Recognition of a bacterial V-type ATPase F subunit by a nanobody

The target is the F subunit of a bacterial vacuolar-type H+-transporting two-sector ATPase, and the binder is a 122-residue nanobody.

Target sequence: MDFYVIGDEHMVLGFGLVGIPGTIVSSGDQMLDEIKSVIEKNVKIIMVNERIADSVRDKIETMILKMDFPLVIEIPDRNGPLPDRKSLRELLKSSIGFSL

Starting nanobody: QVQLQESGGGSVQAGGSLKLSCAASGRTSSIGPTGWFRQAPGQDREFVATILSDGSTYYADSVKGRFTISRDNAKNTGYLQMNSLKPEDTAVYYCAASRRDVVFFPEAYDYWGQGTQVTVSS

Predicted starting complex, target first:
């Protein structure tokens, strides 16, 4: 599994439309706890809601500091649900320089 | 740990109805949302329905308007009312649950039942 989403309901449902599983959280503490759980799922990229991650960003960075995977990227609310997989590919390219 | 047990499966003619139950036992305080998946022979598990912690529901397009998910928190039991059944609904039906609200994908759910067979003949 390449991707996993941790965010609000709007974000999780939106990424679900393009085939990406996720968990709905409402706080930074829930997000931290869920990141720990999702690391065990062999994902390469965890996409987190930027607004929720804001209060725990330093803790997320510390948690993954010694790990090659997963990468954690923040998705702003303005990116919302993606209309198709082409849009997801472009988002990843612009956010982290991901190719293929 | 949490254990899930499905019941209510069986055989029915097309157009008929069945009501599935999913009883949870063990540390049920560690679960929130529940969902139903189904698997026909030779197929991957397919999402059917999920009810979230706040009572919001989501359905696969193939069952919308015919199936209704619900739960009784006092009994730690979830339900799937299946109306207007079709032969293509024939499958093993699985109850699933998770600690946090998740939708659509089997990989997101933490706990699974053993499955109950539903057979719809034409």
């Amino acid at each position: 599994m390449d991707f996993y989403v941790i965010g609000d309901e709007h974000m999780v449902l939106g990424f679900g439309l393009v085939g990406i599983p996720g968990t709905i959280v409402s706080s930074g503490d829930q997000m931290l706890d869920e990141i720990k759980s999702v690391i065990e799922k062999n994902v390469k990229i965890i996409m987190v809601n930027e607004r929720i991650a804001d209060s725990v960003r330093d803790k997320i960075e510390t948690m993954i500091l010694k790990m090659d995977f997963p990468l954690v990227i923040e998705i702003p609310d303005r990116n919302g649900p993606l209309p198709d997989r082409k849009s997801l590919r472009e988002l990843l390219k612009s956010s982290i320089g991901f190719s293929l | 740990q949490v254990q899930l047990q499905e019941s209510g499966g069986g055989s029915v003619q097309a157009g008929g109805s069945l009501k599935l139950s999913c009883a949870a036992s063990g540390r049920t305080s560690s679960i929130g949302p529940t969902g139903w998946f189904r698997q026909a022979p030779g197929q991957d598990r397919e999402f059917v329905a999920t009810i979230l912690s706040d009572g919001s529901t989501y359905y696969a397009d193939s069952v919308k308007g015919r199936f209704t998910i619900s739960r009784d928190n006092a009994k730690n039991t979830g339900y799937l009312q299946m109306n207007s059944l079709k032969p293509e609904d024939t499958a093993v039906y699985y109850c699933a649950a998770s600690r946090r609200d998740v939708v659509f994908f089997p990989e997101a759910y933490d706990y699974w039942g053993q499955g109950t067979q539903v057979t719809v003949s034409s």

Both chains are numbered sequentially, with no antibody numbering scheme. All structures and effects on binding described here are computed, not measured.

The starting design sits on the target mainly through CDR3. Binder V103 and F104 rest against the helical target residue L13, F104 also covers G16, and F105 lies over G16 and the G19–I20–P21 loop. Binder D101 makes a backbone-to-backbone hydrogen bond with strand residue I24, while R99 and R100 form salt bridges with target D33 and E34. From CDR2, Y58 hydrogen-bonds to target E9, and D54 lies near that same acidic residue. The starting design is the first lead, and each candidate carries two mutations on the current lead.

1. L52->F enlarges a CDR2 residue that grazes target E9 and I24. R100->T shortens an arginine that lies against target T23 and Q30 and pairs with D33 and E34. The combination is predicted to destabilize the complex severely and is dropped. No reliable pose emerges. Threonine has neither the reach nor the charge for the salt bridges, though the phenylalanine could also crowd the interface.

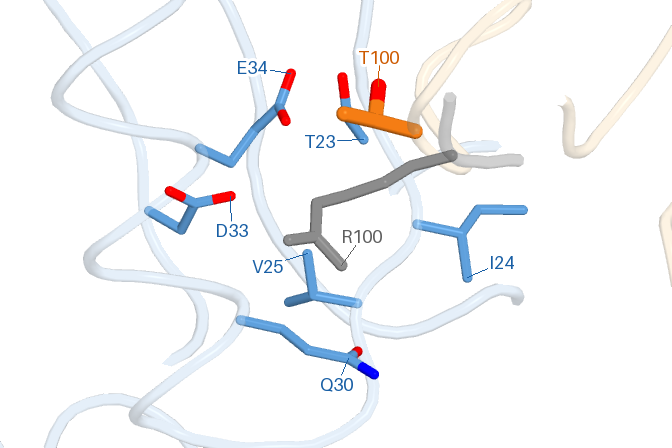
R100->T overlaid on the lead's pose near target T23, Q30, D33 and E34, with the old side chain gray, the new one orange and target residues blue. These views use one predicted model apiece and draw its polar contacts as dashes; a bond that most other predictions lack is treated as absent in the text.

2. R100->G removes the same arginine side chain, and F105->L replaces the ring covering target G16 and the G19–P21 loop. Computed binding goes down sharply, and the lead stands. The model cannot place this nanobody with confidence, plausibly because a charged anchor and a broad nonpolar contact are altered together.

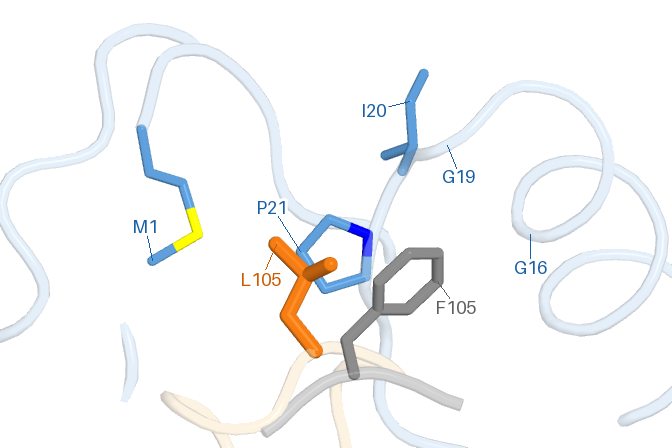
F105->L overlaid on the lead's pose beside target G16, G19, I20 and P21.

3. Y58->F deletes the hydroxyl of a tyrosine that bonds to target E9 and leans on L13. D101->N neutralizes the residue paired with the backbone of target I24. The result is a large predicted loss, with no dependable binding geometry. Phenylalanine cannot donate the hydrogen bond to E9. Asparagine could still pair through its backbone, so any harm from it would probably be indirect.

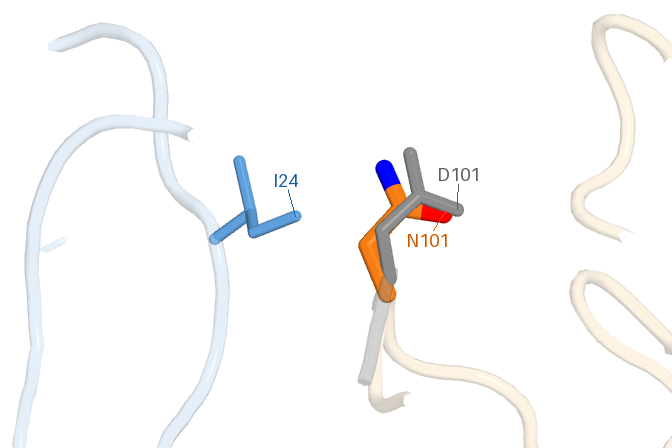
D101->N next to target I24.

4. R100->K keeps a positive charge at the position facing target D33 and E34, while F104->Y adds a hydroxyl to the ring on target L13 and G16. By the model, this candidate is far less likely to bind, and its placement is uncertain. Lysine may be a poor substitute for arginine's flat, multiply bonding tip, or the hydroxyl may fit badly against a nonpolar patch.

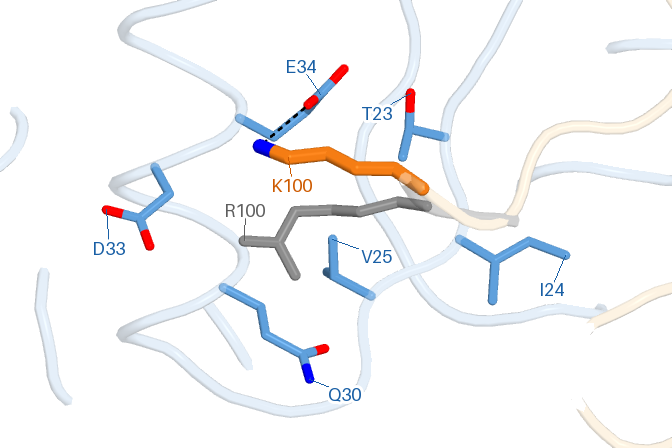
R100->K among target T23, Q30, D33 and E34.

5. T34->V alters a CDR1 residue with no lasting target contact, and A108->Q lengthens a CDR3 residue that only brushes target Y4 and G22. The pair is predicted to stabilize the complex, and this candidate becomes the current lead. Q108 hydrogen-bonds to Y4 and the G22 backbone and rests on P21, while V34 stays off the target. The pose also shifts: binder R99 loses its bonds to target E34 and S37, and R100 leaves Q30 to lie against E34. Glutamine's reach and amide group probably explain the gain, although an internal effect of V34 cannot be excluded.

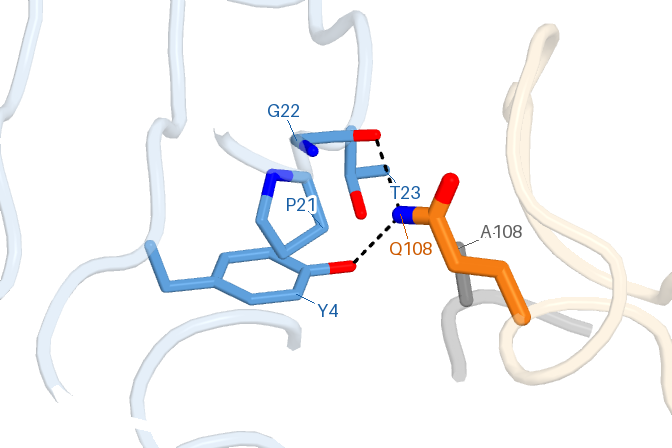
A108->Q with target Y4, P21, G22 and T23.

6. D101->M puts a nonpolar side chain on the residue paired with target I24, and F104->H makes the ring over target L13 and G16 smaller and more polar. These mutations are predicted to be very damaging and are not kept. No trustworthy pose is found. Histidine may cover the helix less well, and methionine may disturb the shape of CDR3.

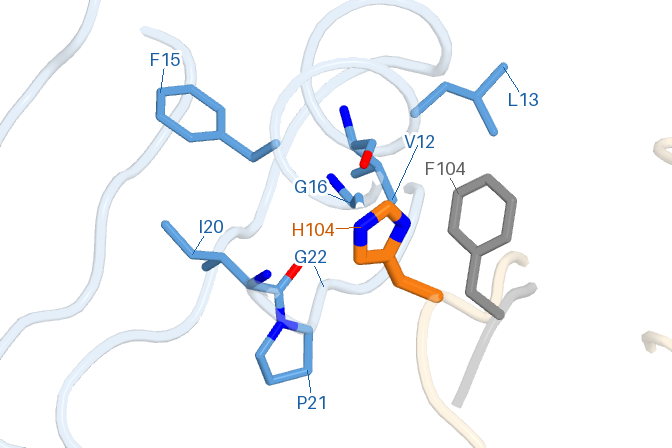
F104->H overlaid on the lead's pose near target V12, L13, G16 and I20.

7. Y58->T shortens the tyrosine, which in the current lead touches target E9 and L13 and still bonds to E9. F105->L changes the ring over the target's G19–P21 loop. A steep predicted loss follows, and the docking becomes uncertain. Threonine keeps a hydroxyl but probably cannot carry it as far as E9, and leucine lacks a flat face.

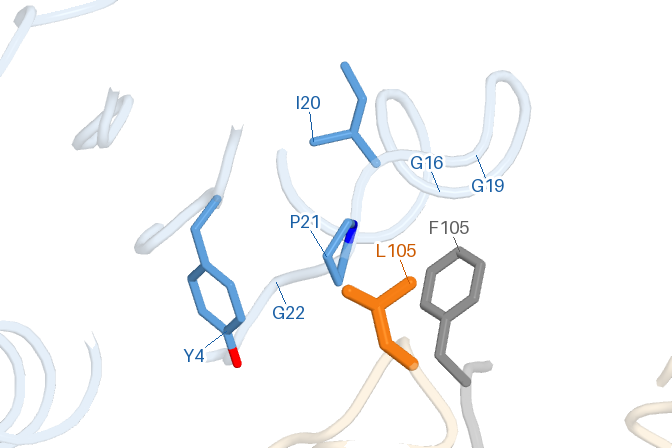
F105->L overlaid on the lead's pose by target Y4, G16 and G19 through G22.

8. R100->S replaces the arginine, now paired with target E34 and close to the like-charged K41. F105->N puts an amide in place of the ring on target G16 and the adjoining loop. Computed binding falls heavily, with no settled pose. Any relief from repulsion by K41 appears too small to offset the loss of both the salt bridge and the nonpolar cover.

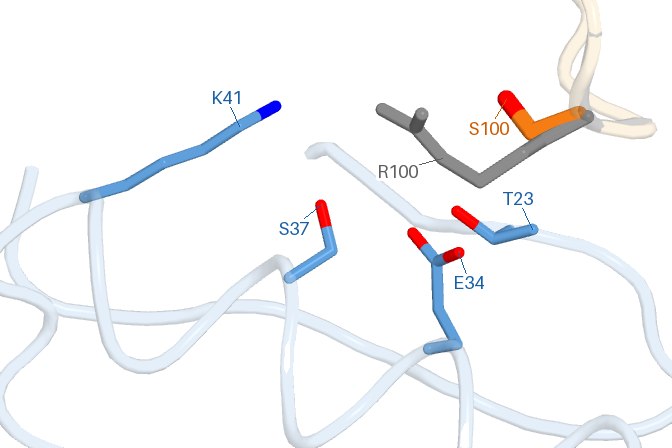
R100->S overlaid on the lead's pose near target T23, E34, S37 and K41.

9. R100->M keeps a long side chain beside target E34 but removes its charge, and F105->Y adds a hydroxyl to the ring against the target loop. The candidate is predicted to be far less stable as a complex, and its orientation is unresolved. Length alone may not suffice at position 100, or the ring at 105 may have no room for a polar tip.

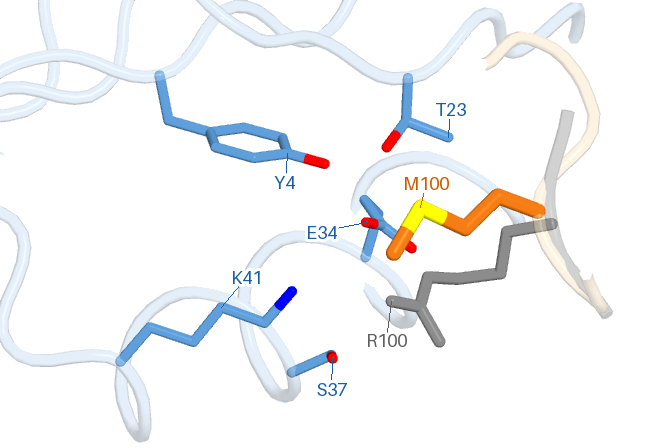
R100->M overlaid on the lead's pose near target T23, E34, S37 and K41.

10. R100->S again removes the partner of target E34, this time with F105->V at the contact with target G16 through P21. The predicted loss is again large, and no convincing complex forms. Valine is nonpolar, unlike the asparagine of candidate 8, but it may be too short, or the shared serine may account for both results.

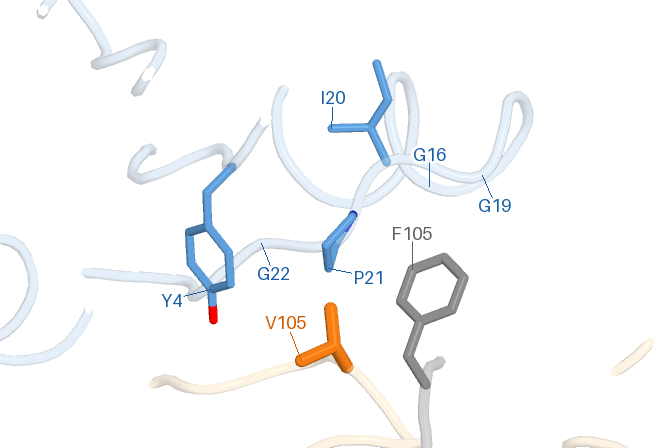
F105->V overlaid on the lead's pose by target G16, G19, I20 and P21.

11. R100->N puts a short neutral amide opposite target E34, and Q108->Y replaces the glutamine bonded to target Y4 and G22. The model makes binding much less likely and offers no firm pose. Asparagine cannot form a salt bridge, and a rigid tyrosine is unlikely to reproduce glutamine's hydrogen bonds.

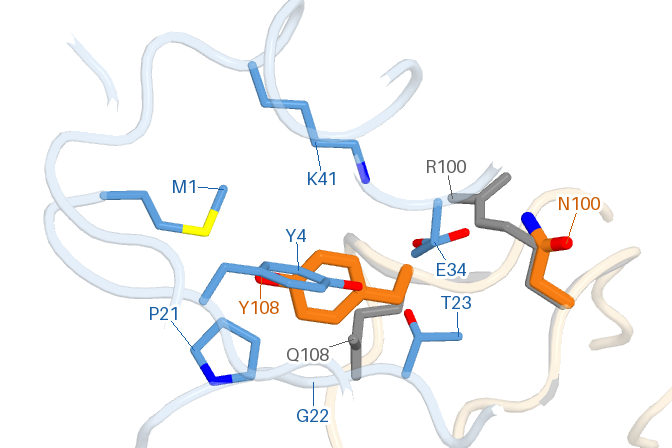
Q108->Y and R100->N overlaid on the lead's pose near target Y4, P21, G22, E34 and K41.

12. F105->G strips away the ring on the target loop, and Q108->A undoes the extension toward target Y4, P21 and G22. Together they are predicted to destabilize the complex greatly, leaving its geometry in doubt. Because the starting design docks with A108, the missing ring is the likelier main cause.

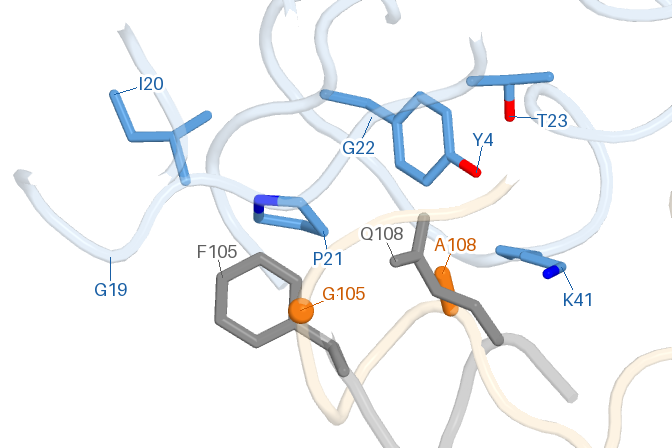
Q108->A and F105->G near target Y4 and G19 through T23.

13. D101->E lengthens the acidic residue beside target I24, and F105->L replaces the ring over target G16 and the loop. Computed binding drops far below that of the current lead, without a credible pose. Glutamate preserves the charge, so either the exact length of aspartate matters or leucine is a poor stand-in for the ring.

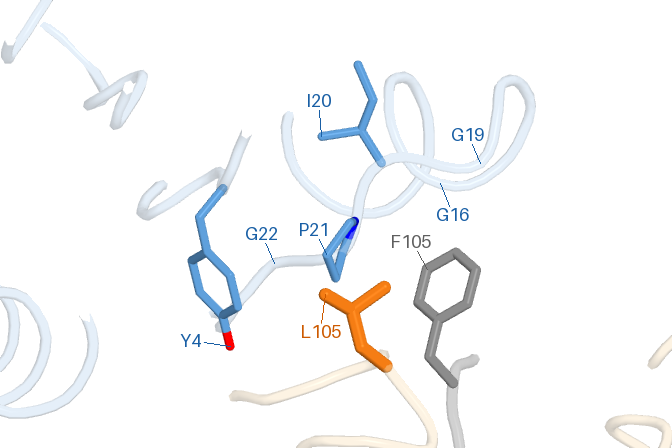
F105->L overlaid on the lead's pose alongside target G16, G19, I20 and P21.

14. Y58->R places a positive charge where tyrosine meets target E9 and L13, and D101->A trims the residue paired with target I24. This proves highly damaging in the prediction, and the nanobody has no clear placement. Arginine could in principle pair with E9, but it may lose the ring's fit on L13, and alanine may support CDR3 less well.

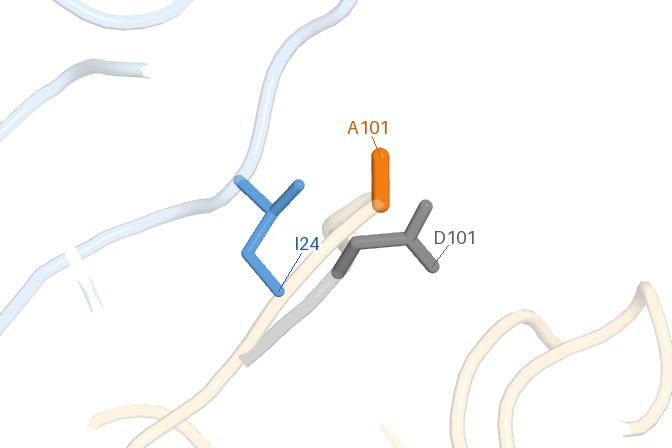
D101->A overlaid on the lead's pose next to target I24.

15. Y58->P removes the aromatic contact with target E9 and L13, and F105->L removes the one with the target loop. The outcome is a major predicted loss with no reliable pose. Proline cannot bond to E9 and may distort the binder's backbone. Leucine at 105 has now fared badly with several partners, which casts suspicion on it without isolating it.

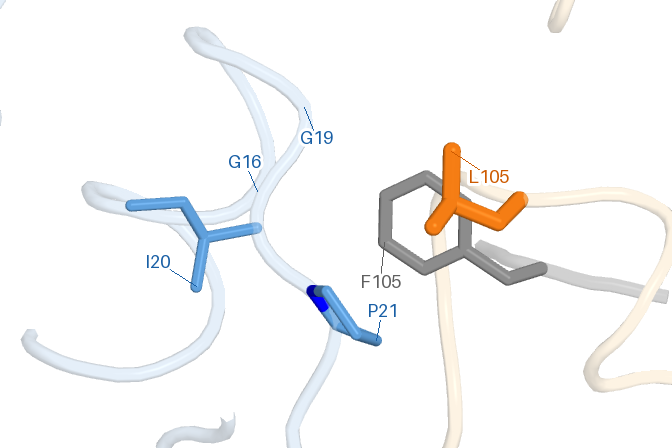
F105->L against target G16, G19, I20 and P21.

16. Y58->W enlarges the ring at target E9 and L13, and R100->G deletes the side chain paired with target E34. By the model, binding is far less likely and the arrangement is uncertain, so the lead remains candidate 5. Tryptophan's hydrogen-bond donor may be misplaced for E9, although the lost arginine could be explanation enough.

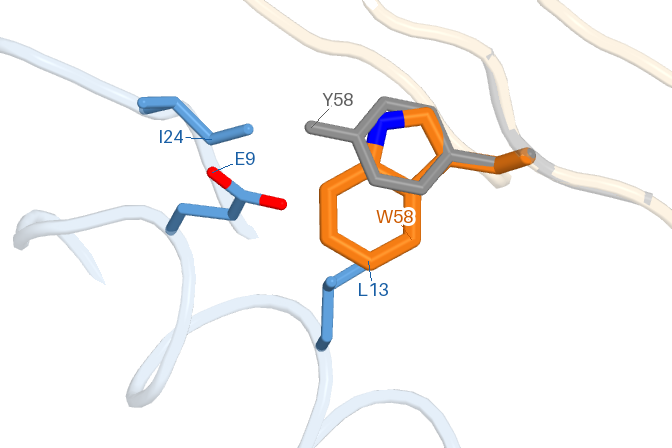
Y58->W overlaid on the lead's pose near target E9, L13 and I24.

17. G32->K in CDR1 and S98->A in CDR3 change residues that make no persistent contact with the target. They are predicted to be advantageous, and both pass into a new lead. Neither new residue engages the target, and binder V102 loses its contact with target T23. The contacts do not explain the gain, which might come from loop conformation.

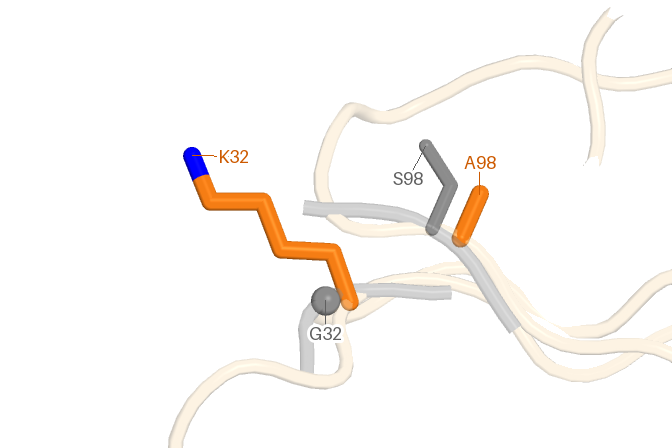
G32->K and S98->A, with no target residue close enough to be drawn.

18. L52->I reshapes a CDR2 residue that just grazes target I24, and D54->S removes a negative charge near target E9. Computed binding goes up, and the candidate becomes the lead. I52 keeps the same faint contact, while S54 has no regular partner on the target. Relief of repulsion from E9 is the likely reason, though the two mutations are not tested apart.

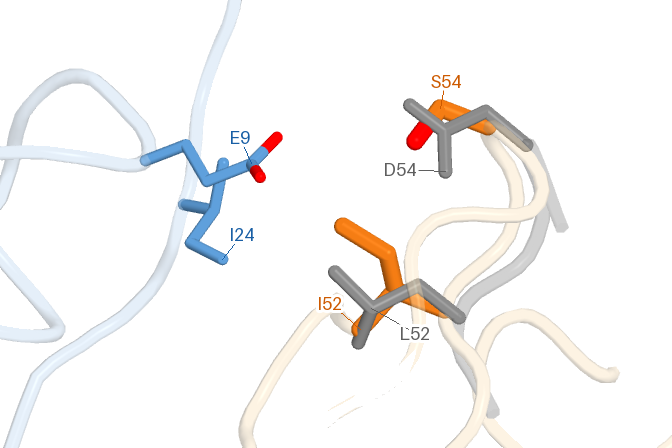
L52->I and D54->S near target E9 and I24.

Candidate 18 is the best design overall, combining G32->K, T34->V, L52->I, D54->S, S98->A and A108->Q. It is predicted to bind far better than the starting design, although confidence in its modelled interface is only moderate.

Final nanobody: QVQLQESGGGSVQAGGSLKLSCAASGRTSSIKPVGWFRQAPGQDREFVATIISSGSTYYADSVKGRFTISRDNAKNTGYLQMNSLKPEDTAVYYCAAARRDVVFFPEQYDYWGQGTQVTVSS

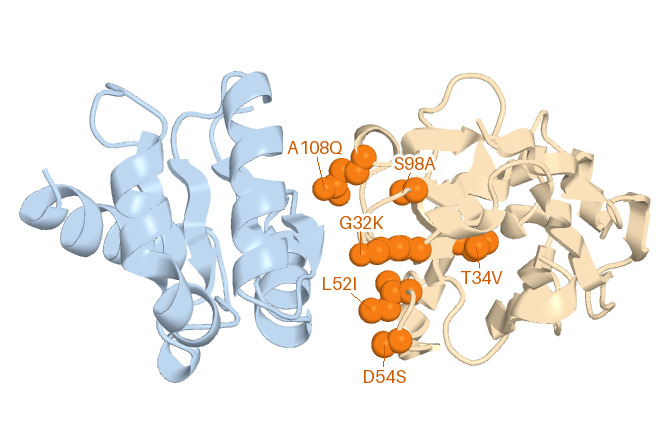
The whole final complex, with the target pale blue, the binder pale orange and the side chains that differ from the start shown as orange spheres.

The predictions favor a binder that covers the target's L13, G16 and G19–P21 surface with nonpolar side chains: valine at 103 and phenylalanines at 104 and 105. Glycines leave the target's backbone exposed, which plausibly suits flat rings. Polar contacts surround this core. Arginine at 100 pairs with target E34, aspartate at 101 meets I24 backbone to backbone, and glutamine at 108 reaches Y4 and G22. Target E9 is best met by neutral hydrogen-bond donors, here binder Y58 and S56, without an acidic residue at 54.

The predictions argue against replacing binder R100, D101 or F105, even conservatively, since every candidate that does so fares much worse. Y58 and F104 also look worth keeping, but they are only ever changed alongside one of those three, and no single position's role is isolated. The predicted gains come from keeping this core and adjusting the residues around it.